Side-chain swaps in a minibinder against an HD domain protein

The surface covered by the binder was a mostly helical face of an HD domain-containing protein from Pseudomonadota. Hydrophobic patches lay on either side of a central stretch rich in small and polar residues. The binder, 64 residues long, laid its first helix across this face, with its second helix alongside. All structures and binding outcomes here were computed, and none was measured.

Target sequence: MSNLVVEAMIFAMQIHKDQKRKFTGNPYFNHLSEVAGIVGSVERKSDIVQAVAWLHDSIEDQGISPNEIETRFGKHVRIGVEALSDLETGTREKRKRLSRERLAKQPGWIQNIKVADIISNCSSVLMHDPSFATVYLAEKRLLLEVLTKASPELLSVAWLMVNANPFERSANVPANSTGSDLR

Starting binder sequence: MSEAERVLKIPEVIIRYGNFRSEILEEWLEIEQESGGKDDSLPELLKKMDENEEEMKEELAKLL

Predicted complex (target, then binder):
Amino acid sequence: MSNLVVEAMIFAMQIHKDQKRKFTGNPYFNHLSEVAGIVGSVERKSDIVQAVAWLHDSIEDQGISPNEIETRFGKHVRIGVEALSDLETGTREKRKRLSRERLAKQPGWIQNIKVADIISNCSSVLMHDPSFATVYLAEKRLLLEVLTKASPELLSVAWLMVNANPFERSANVPANSTGSDLR
Amino acid sequence: MSEAERVLKIPEVIIRYGNFRSEILEEWLEIEQESGGKDDSLPELLKKMDENEEEMKEELAKLL
Repeated sequence: MSNLVVEAMIFAMQIHKDQKRKFTGNPYFNHLSEVAGIVGSVERKSDIVQAVAWLHDSIEDQGISPNEIETRFGKHVRIGVEALSDLETGTREKRKRLSRERLAKQPGWIQNIKVADIISNCSSVLMHDPSFATVYLAEKRLLLEVLTKASPELLSVAWLMVNANPFERSANVPANSTGSDLR
Repeated sequence: MSEAERVLKIPEVIIRYGNFRSEILEEWLEIEQESGGKDDSLPELLKKMDENEEEMKEELAKLL
């Protein structure tokens, strides 16, 4: 079981090695590290939850097949990673609505990973692009409304962040955001 | 400090502890690659991860 998480971490580092975070240029792996740590604070003893947290963007961002995930990490990890992957098509509004409908049906352990993902991404937006934060946070409020099975502890943090006033941290910063980079 | 000001400090905590986790893992991976997996460093890695998570929770609790 501990080998499962180690294998997931190594694989995530390898497949995301050339991917960077938008505003800092830091390795994308730092986002995965944040998500795994946040969800680990409420679900510390689940190797499956940890593995899915590290791998949650592998299909969406790196095109890893669900069959490869299952072969390497088992069926439950595949189920979690697929459930967290935004593969819907259409306009942005349609894709986001369908994504919210899919995530609303998921068990709490999957919803916890998504809430941790929101906390990590909101941290990045609030720190580095407050002018984009208003649109981004409004979108994430809609998502949080349907993640009702998630941990109350994680939801409390996420709700505080999506309701934050982003302009208390900055003054008169021009908008240079590329919102399509954020989930 | 107001609640709004405390909430805007949460991003720094999240990012800082995520960076610590990344450093812990990168160091462990170097040990694993150099030893060919023969150095029994996994228990120390898991201990450092648990400590990182607990410290982050404590820092967040001060802001909430």

Each design made one swap in the baseline, the best binder so far, and was compared with it.

The first design made the swap A4L in helix 1, where alanine only grazed target E168. It was predicted to bind worse. Leucine found no lasting partner, so the swap probably added exposed hydrophobic surface for no return.

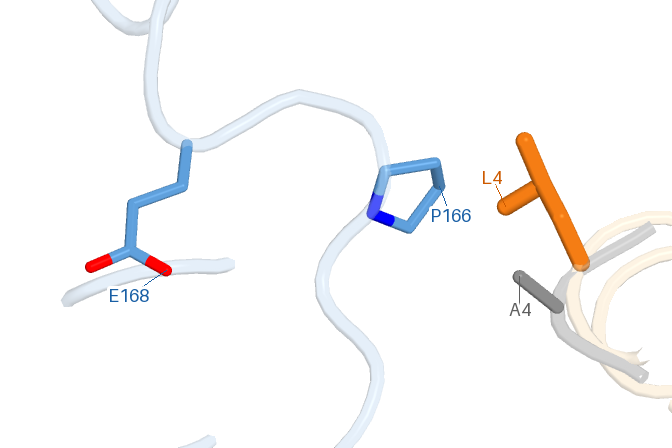
A4L near target P166 and E168, with the old side chain gray, the new one orange and target residues blue. Throughout, dashed lines are the polar contacts of just the one model drawn; the discussion ignores those that don't recur across predictions.

S22F replaced a helix 1 serine that rested against target F29 and hydrogen-bonded to target N30. Predicted binding was far worse. The ring reached target M13, P27 and F29, but the hydrogen bond vanished, and binder I14 and L25 lost contact with target S123 and W54, respectively. The bulk likely disturbed the seating of the helix.

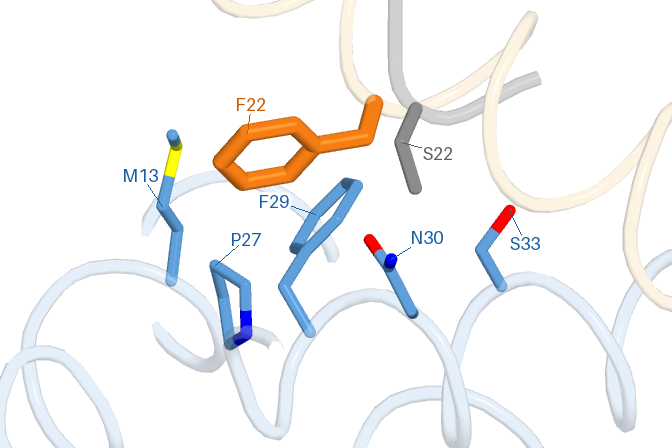
S22F with target M13, P27, F29, N30 and S33.

In helix 1, P11 sat against target S123, L126 and M161. The P11N design was predicted to bind far worse. Asparagine touched target S123 and M127 but left L126 and M161, and binder I15 and R21 also lost contacts. A polar amide was probably a poor substitute for a compact nonpolar ring in this largely hydrophobic spot.

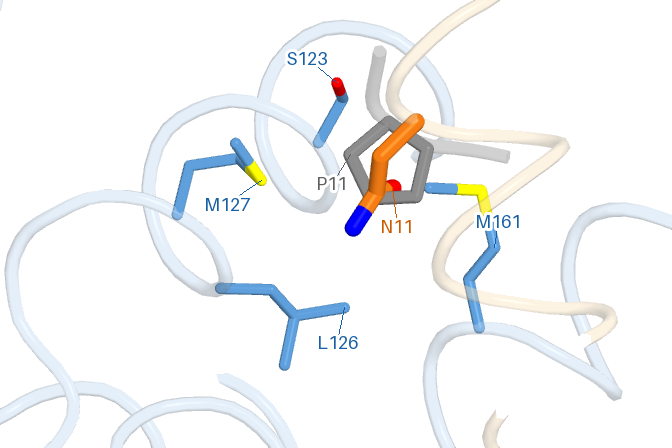
P11N with target S123, L126, M127 and M161.

E54K reversed the charge of a helix 2 residue that had no persistent contact with the target. This design was predicted to bind better and became the baseline. Lysine had no partner either, but binder S22 gained a hydrogen bond to target S33, and binder K57 a salt bridge to target E153. Any benefit was apparently indirect.

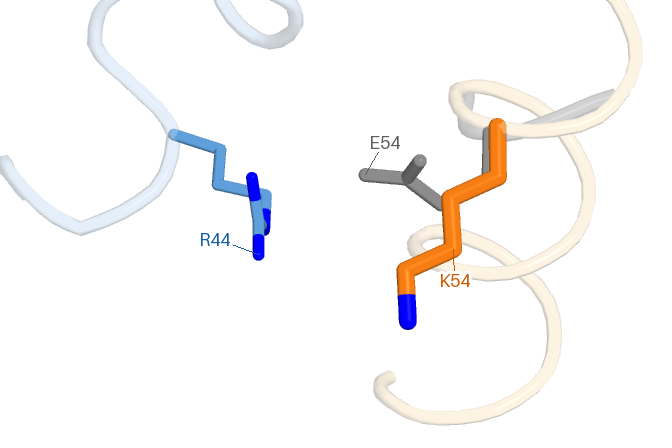
E54K with target R44.

L64G removed the binder's C-terminal side chain, which lay against target V157. The design was predicted to bind far worse, and no reliable placement emerged for it. The leucine may have been a hydrophobic anchor for this end of the binder.

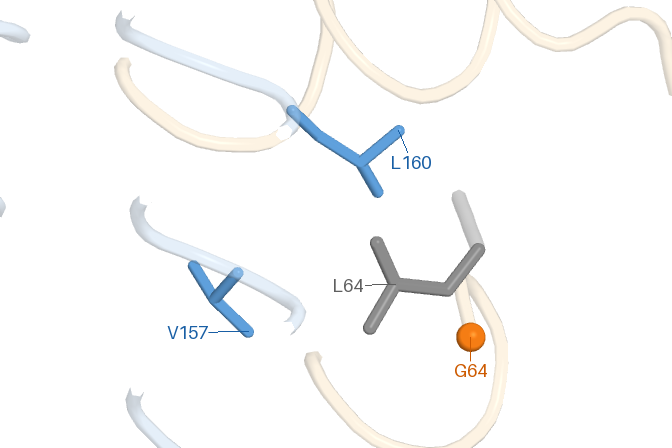
L64G with target V157 and L160.

E5H changed a helix 1 glutamate that brushed target E168. Predicted binding became worse. Histidine made no regular contact, while binder L42 newly reached target V6. The contacts offered no clear explanation.

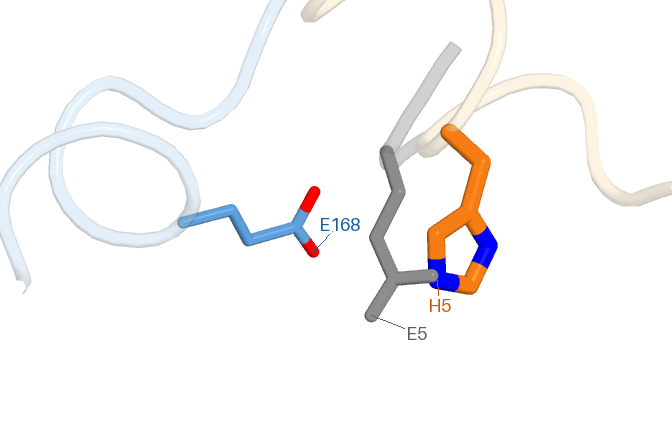
E5H with target E168.

The helix 1 tryptophan that lay against target V6 was changed by W28M. The prediction was for far worse binding. Methionine held no contact, and although binder V7 gained target A164, binder S22 lost its contacts with target F29 and S33. The broad, rigid ring probably braced this end of the interface in a way a flexible chain could not.

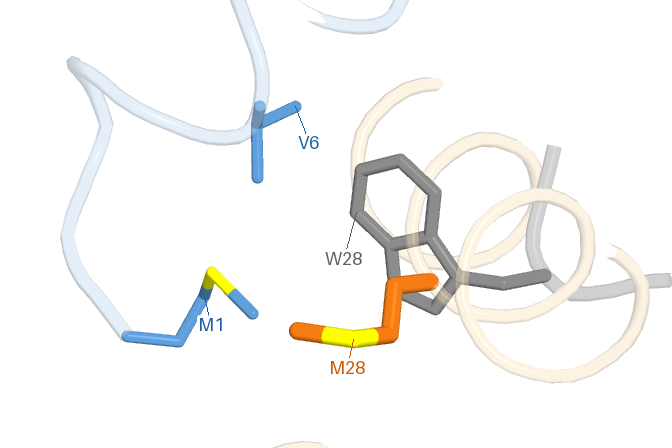
W28M with target M1 and V6.

M56Q altered a helix 2 methionine in contact with target I38. It was predicted to bind about equally well, and the baseline stayed. Glutamine only skimmed that isoleucine, suggesting that the original contact contributed little.

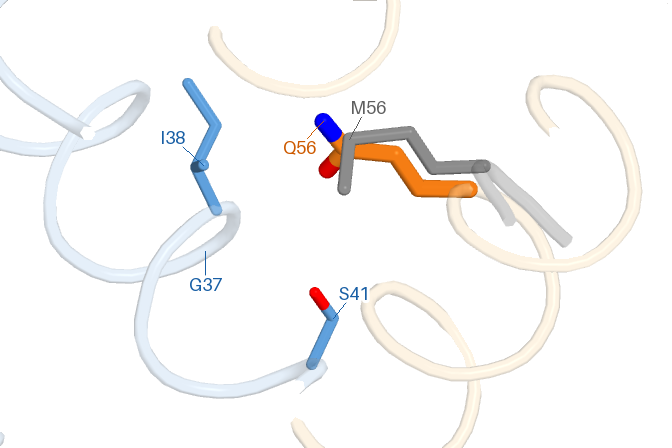
M56Q with target G37, I38 and S41.

R21, in helix 1, lay over target S33 and G37. With R21Q the binder was predicted to bind better, and this swap joined E54K in the baseline. Glutamine kept target S33. Binder Y17 now settled against target E34 and G37, and the backbone of binder G18 hydrogen-bonded to target N30, though binder S22 and W28 lost contacts. The shorter, neutral side chain may have let the helix sit closer to these small target residues.

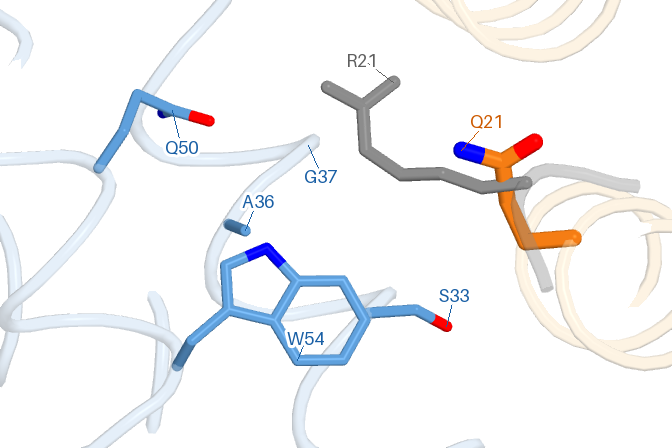
R21Q with target S33, A36, G37, Q50 and W54.

K57R exchanged a helix 2 lysine that touched target S41 and hydrogen-bonded to its backbone. Predicted binding was essentially unchanged, so lysine stayed. Arginine kept the contact without the hydrogen bond and came near the like charge of target R44, while binder L25 gained target W54. These effects may have cancelled.

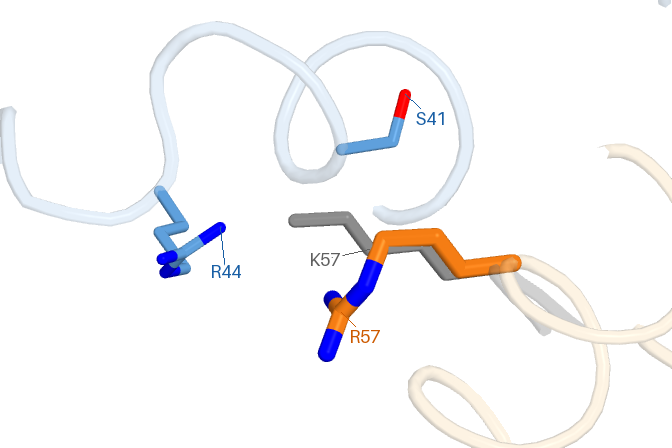
K57R with target S41 and R44.

E53L replaced a helix 2 glutamate lying against target G37. It was predicted to bind worse. Leucine kept that contact, and binder S22 and L25 gained others, but binder G18, N19 and K57 lost hydrogen bonds to target N30, N26 and S41, respectively. A negative charge may have suited this position, not far from target R44.

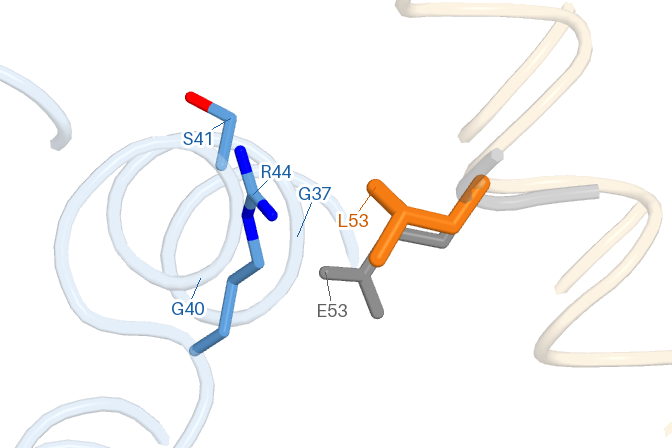
E53L with target G37, G40, S41 and R44.

Near the start of helix 1, E3 rested on target L160. The E3L design was predicted to bind about the same and was not kept. Leucine touched the same residue, so the glutamate's methylene groups perhaps already supplied what this edge position could use.

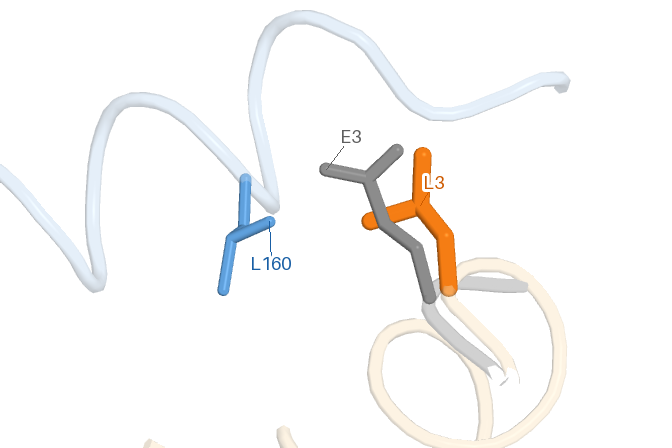
E3L with target L160.

Y17A removed the helix 1 ring that covered target E34 and G37. Predicted binding was far worse, and the design could not be positioned with confidence. Glycine leaves a shallow hollow on a helix surface, which tyrosine probably filled and alanine could not.

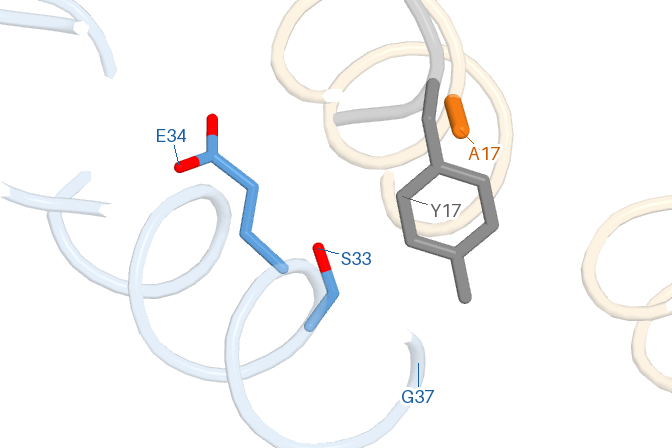
Y17A with target S33, E34 and G37.

M56L returned to the helix 2 methionine, which now touched target G37 and I38. This design was predicted to bind better, and the swap was carried forward with E54K and R21Q. Leucine touched only target G37. Binder L25 gained target W54, and binder K57 lost its hydrogen bond to target S41. The contacts did not explain the gain, though leucine's lower flexibility, relative to both methionine and glutamine, may have helped.

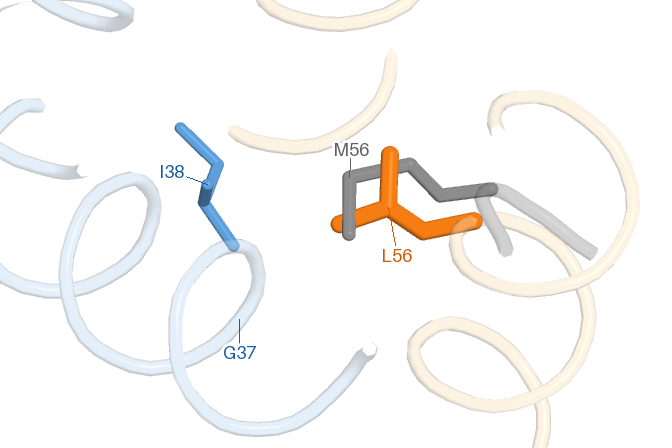
M56L with target G37 and I38.

K57R was tried on this new baseline, where the lysine simply leaned on target S41. Predicted binding again held level, and lysine remained. Arginine touched target S41 and R44, and repulsion from the latter may have offset the added contact.

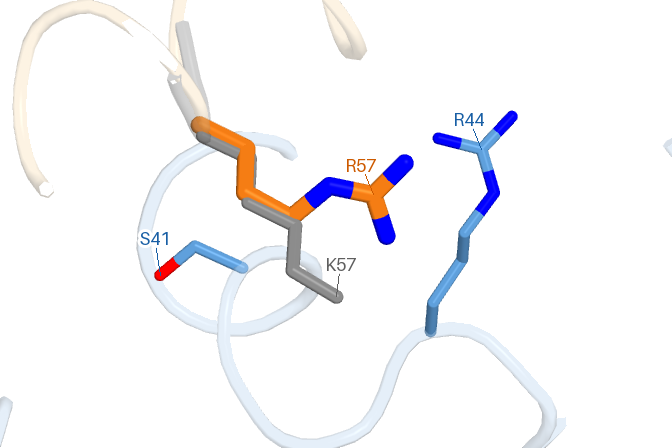
K57R with target S41 and R44.

L46G stripped helix 2 of a leucine that met target M1 and V6. It was predicted to bind worse. Glycine kept neither partner, and the interface rearranged: binder I10, S22 and W28 gained contacts while G18, Q21 and L25 lost some. Both the missing hydrophobic surface and glycine's tendency to loosen helices were plausible causes.

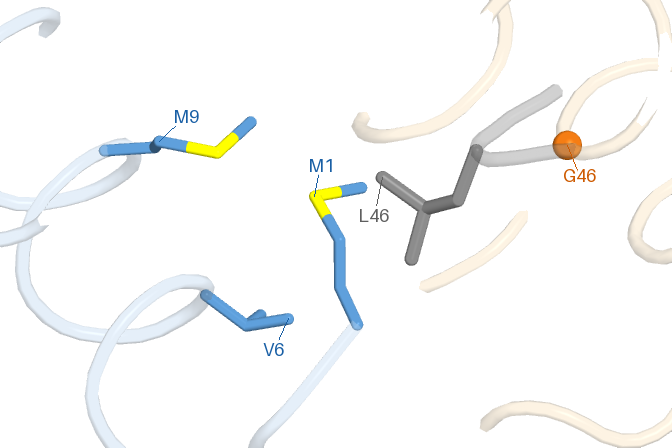
L46G with target M1, V6 and M9.

E53H revisited the helix 2 glutamate, now in light contact with target A36, G37, G40 and Q50. The prediction was for worse binding. Histidine lay against target G37 and G40 and hydrogen-bonded to the G37 backbone. Binder P11 and L42 also gained contacts, while binder W28 lost target M13. As with leucine, losing the negative charge may have outweighed the gains.

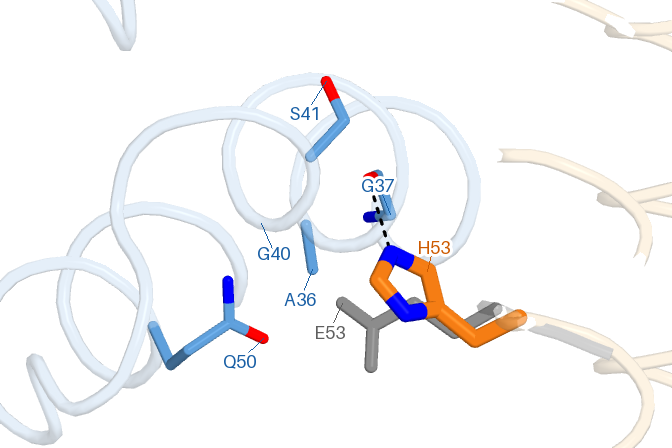
E53H with target A36, G37, G40, S41 and Q50.

L25F enlarged a helix 1 leucine nestled among target M9, M13, F29 and W54. It was predicted to bind far worse. Phenylalanine reached target I10 but lost W54. Binder S22 gained contacts and E26 changed partners, while binder G18 and N19 lost their hydrogen bonds to target N30 and N26. The ring was probably too large for the pocket and shifted the helix.

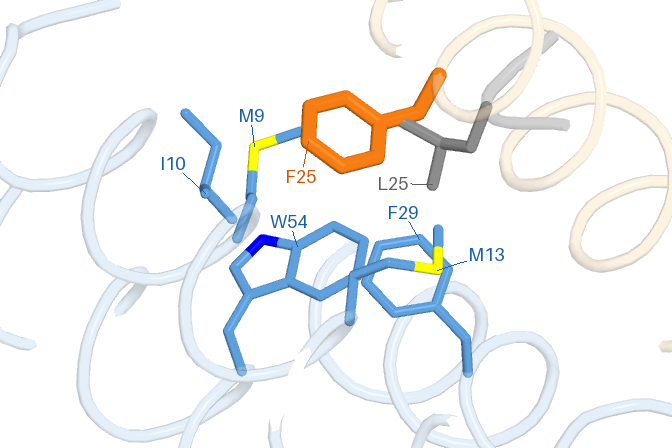
L25F with target M9, I10, M13, F29 and W54.

The best design overall carried R21Q, E54K and M56L. It was predicted to bind far better than the starting binder, with a confidently modelled interface.

Final binder sequence: MSEAERVLKIPEVIIRYGNFQSEILEEWLEIEQESGGKDDSLPELLKKMDENEKELKEELAKLL

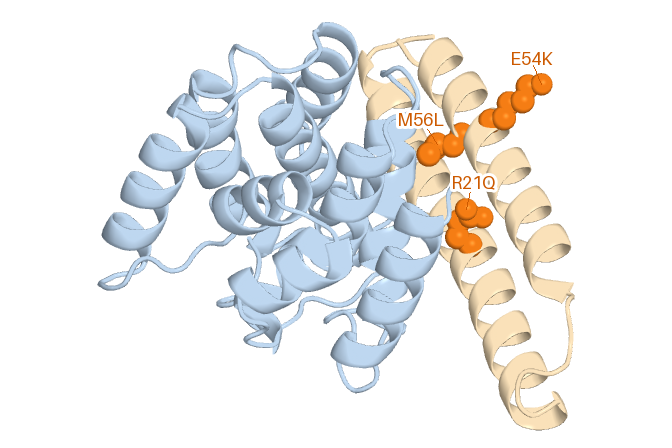
The final complex, with the target pale blue, the binder pale orange and the side chains that differ from the start as orange spheres.

The predictions favored a binder with well-fitted hydrophobic side chains at several anchors: proline at 11 against target S123 and L126, tyrosine at 17 over target E34 and G37, leucine at 25 in the pocket of target M9, M13, F29 and W54, and tryptophan at 28 by target I10 and M13. Leucines at 46 and 64 held the outer patches at target V6 and V157. Binder I10, I14 and I15 also lay in the interface but were never varied.

In the center, the predictions favored modest polar side chains, with glutamine at 21 over target S33 and serine at 22 bonding to target N30. Along helix 2 they preferred glutamate at 53, lysine at 54 and leucine at 56, while 57 accepted lysine or arginine. They disfavored phenylalanine at 22 or 25, a polar amide at 11 and trimming the anchors, and they gave no reward for leucine at edge positions 3 and 4.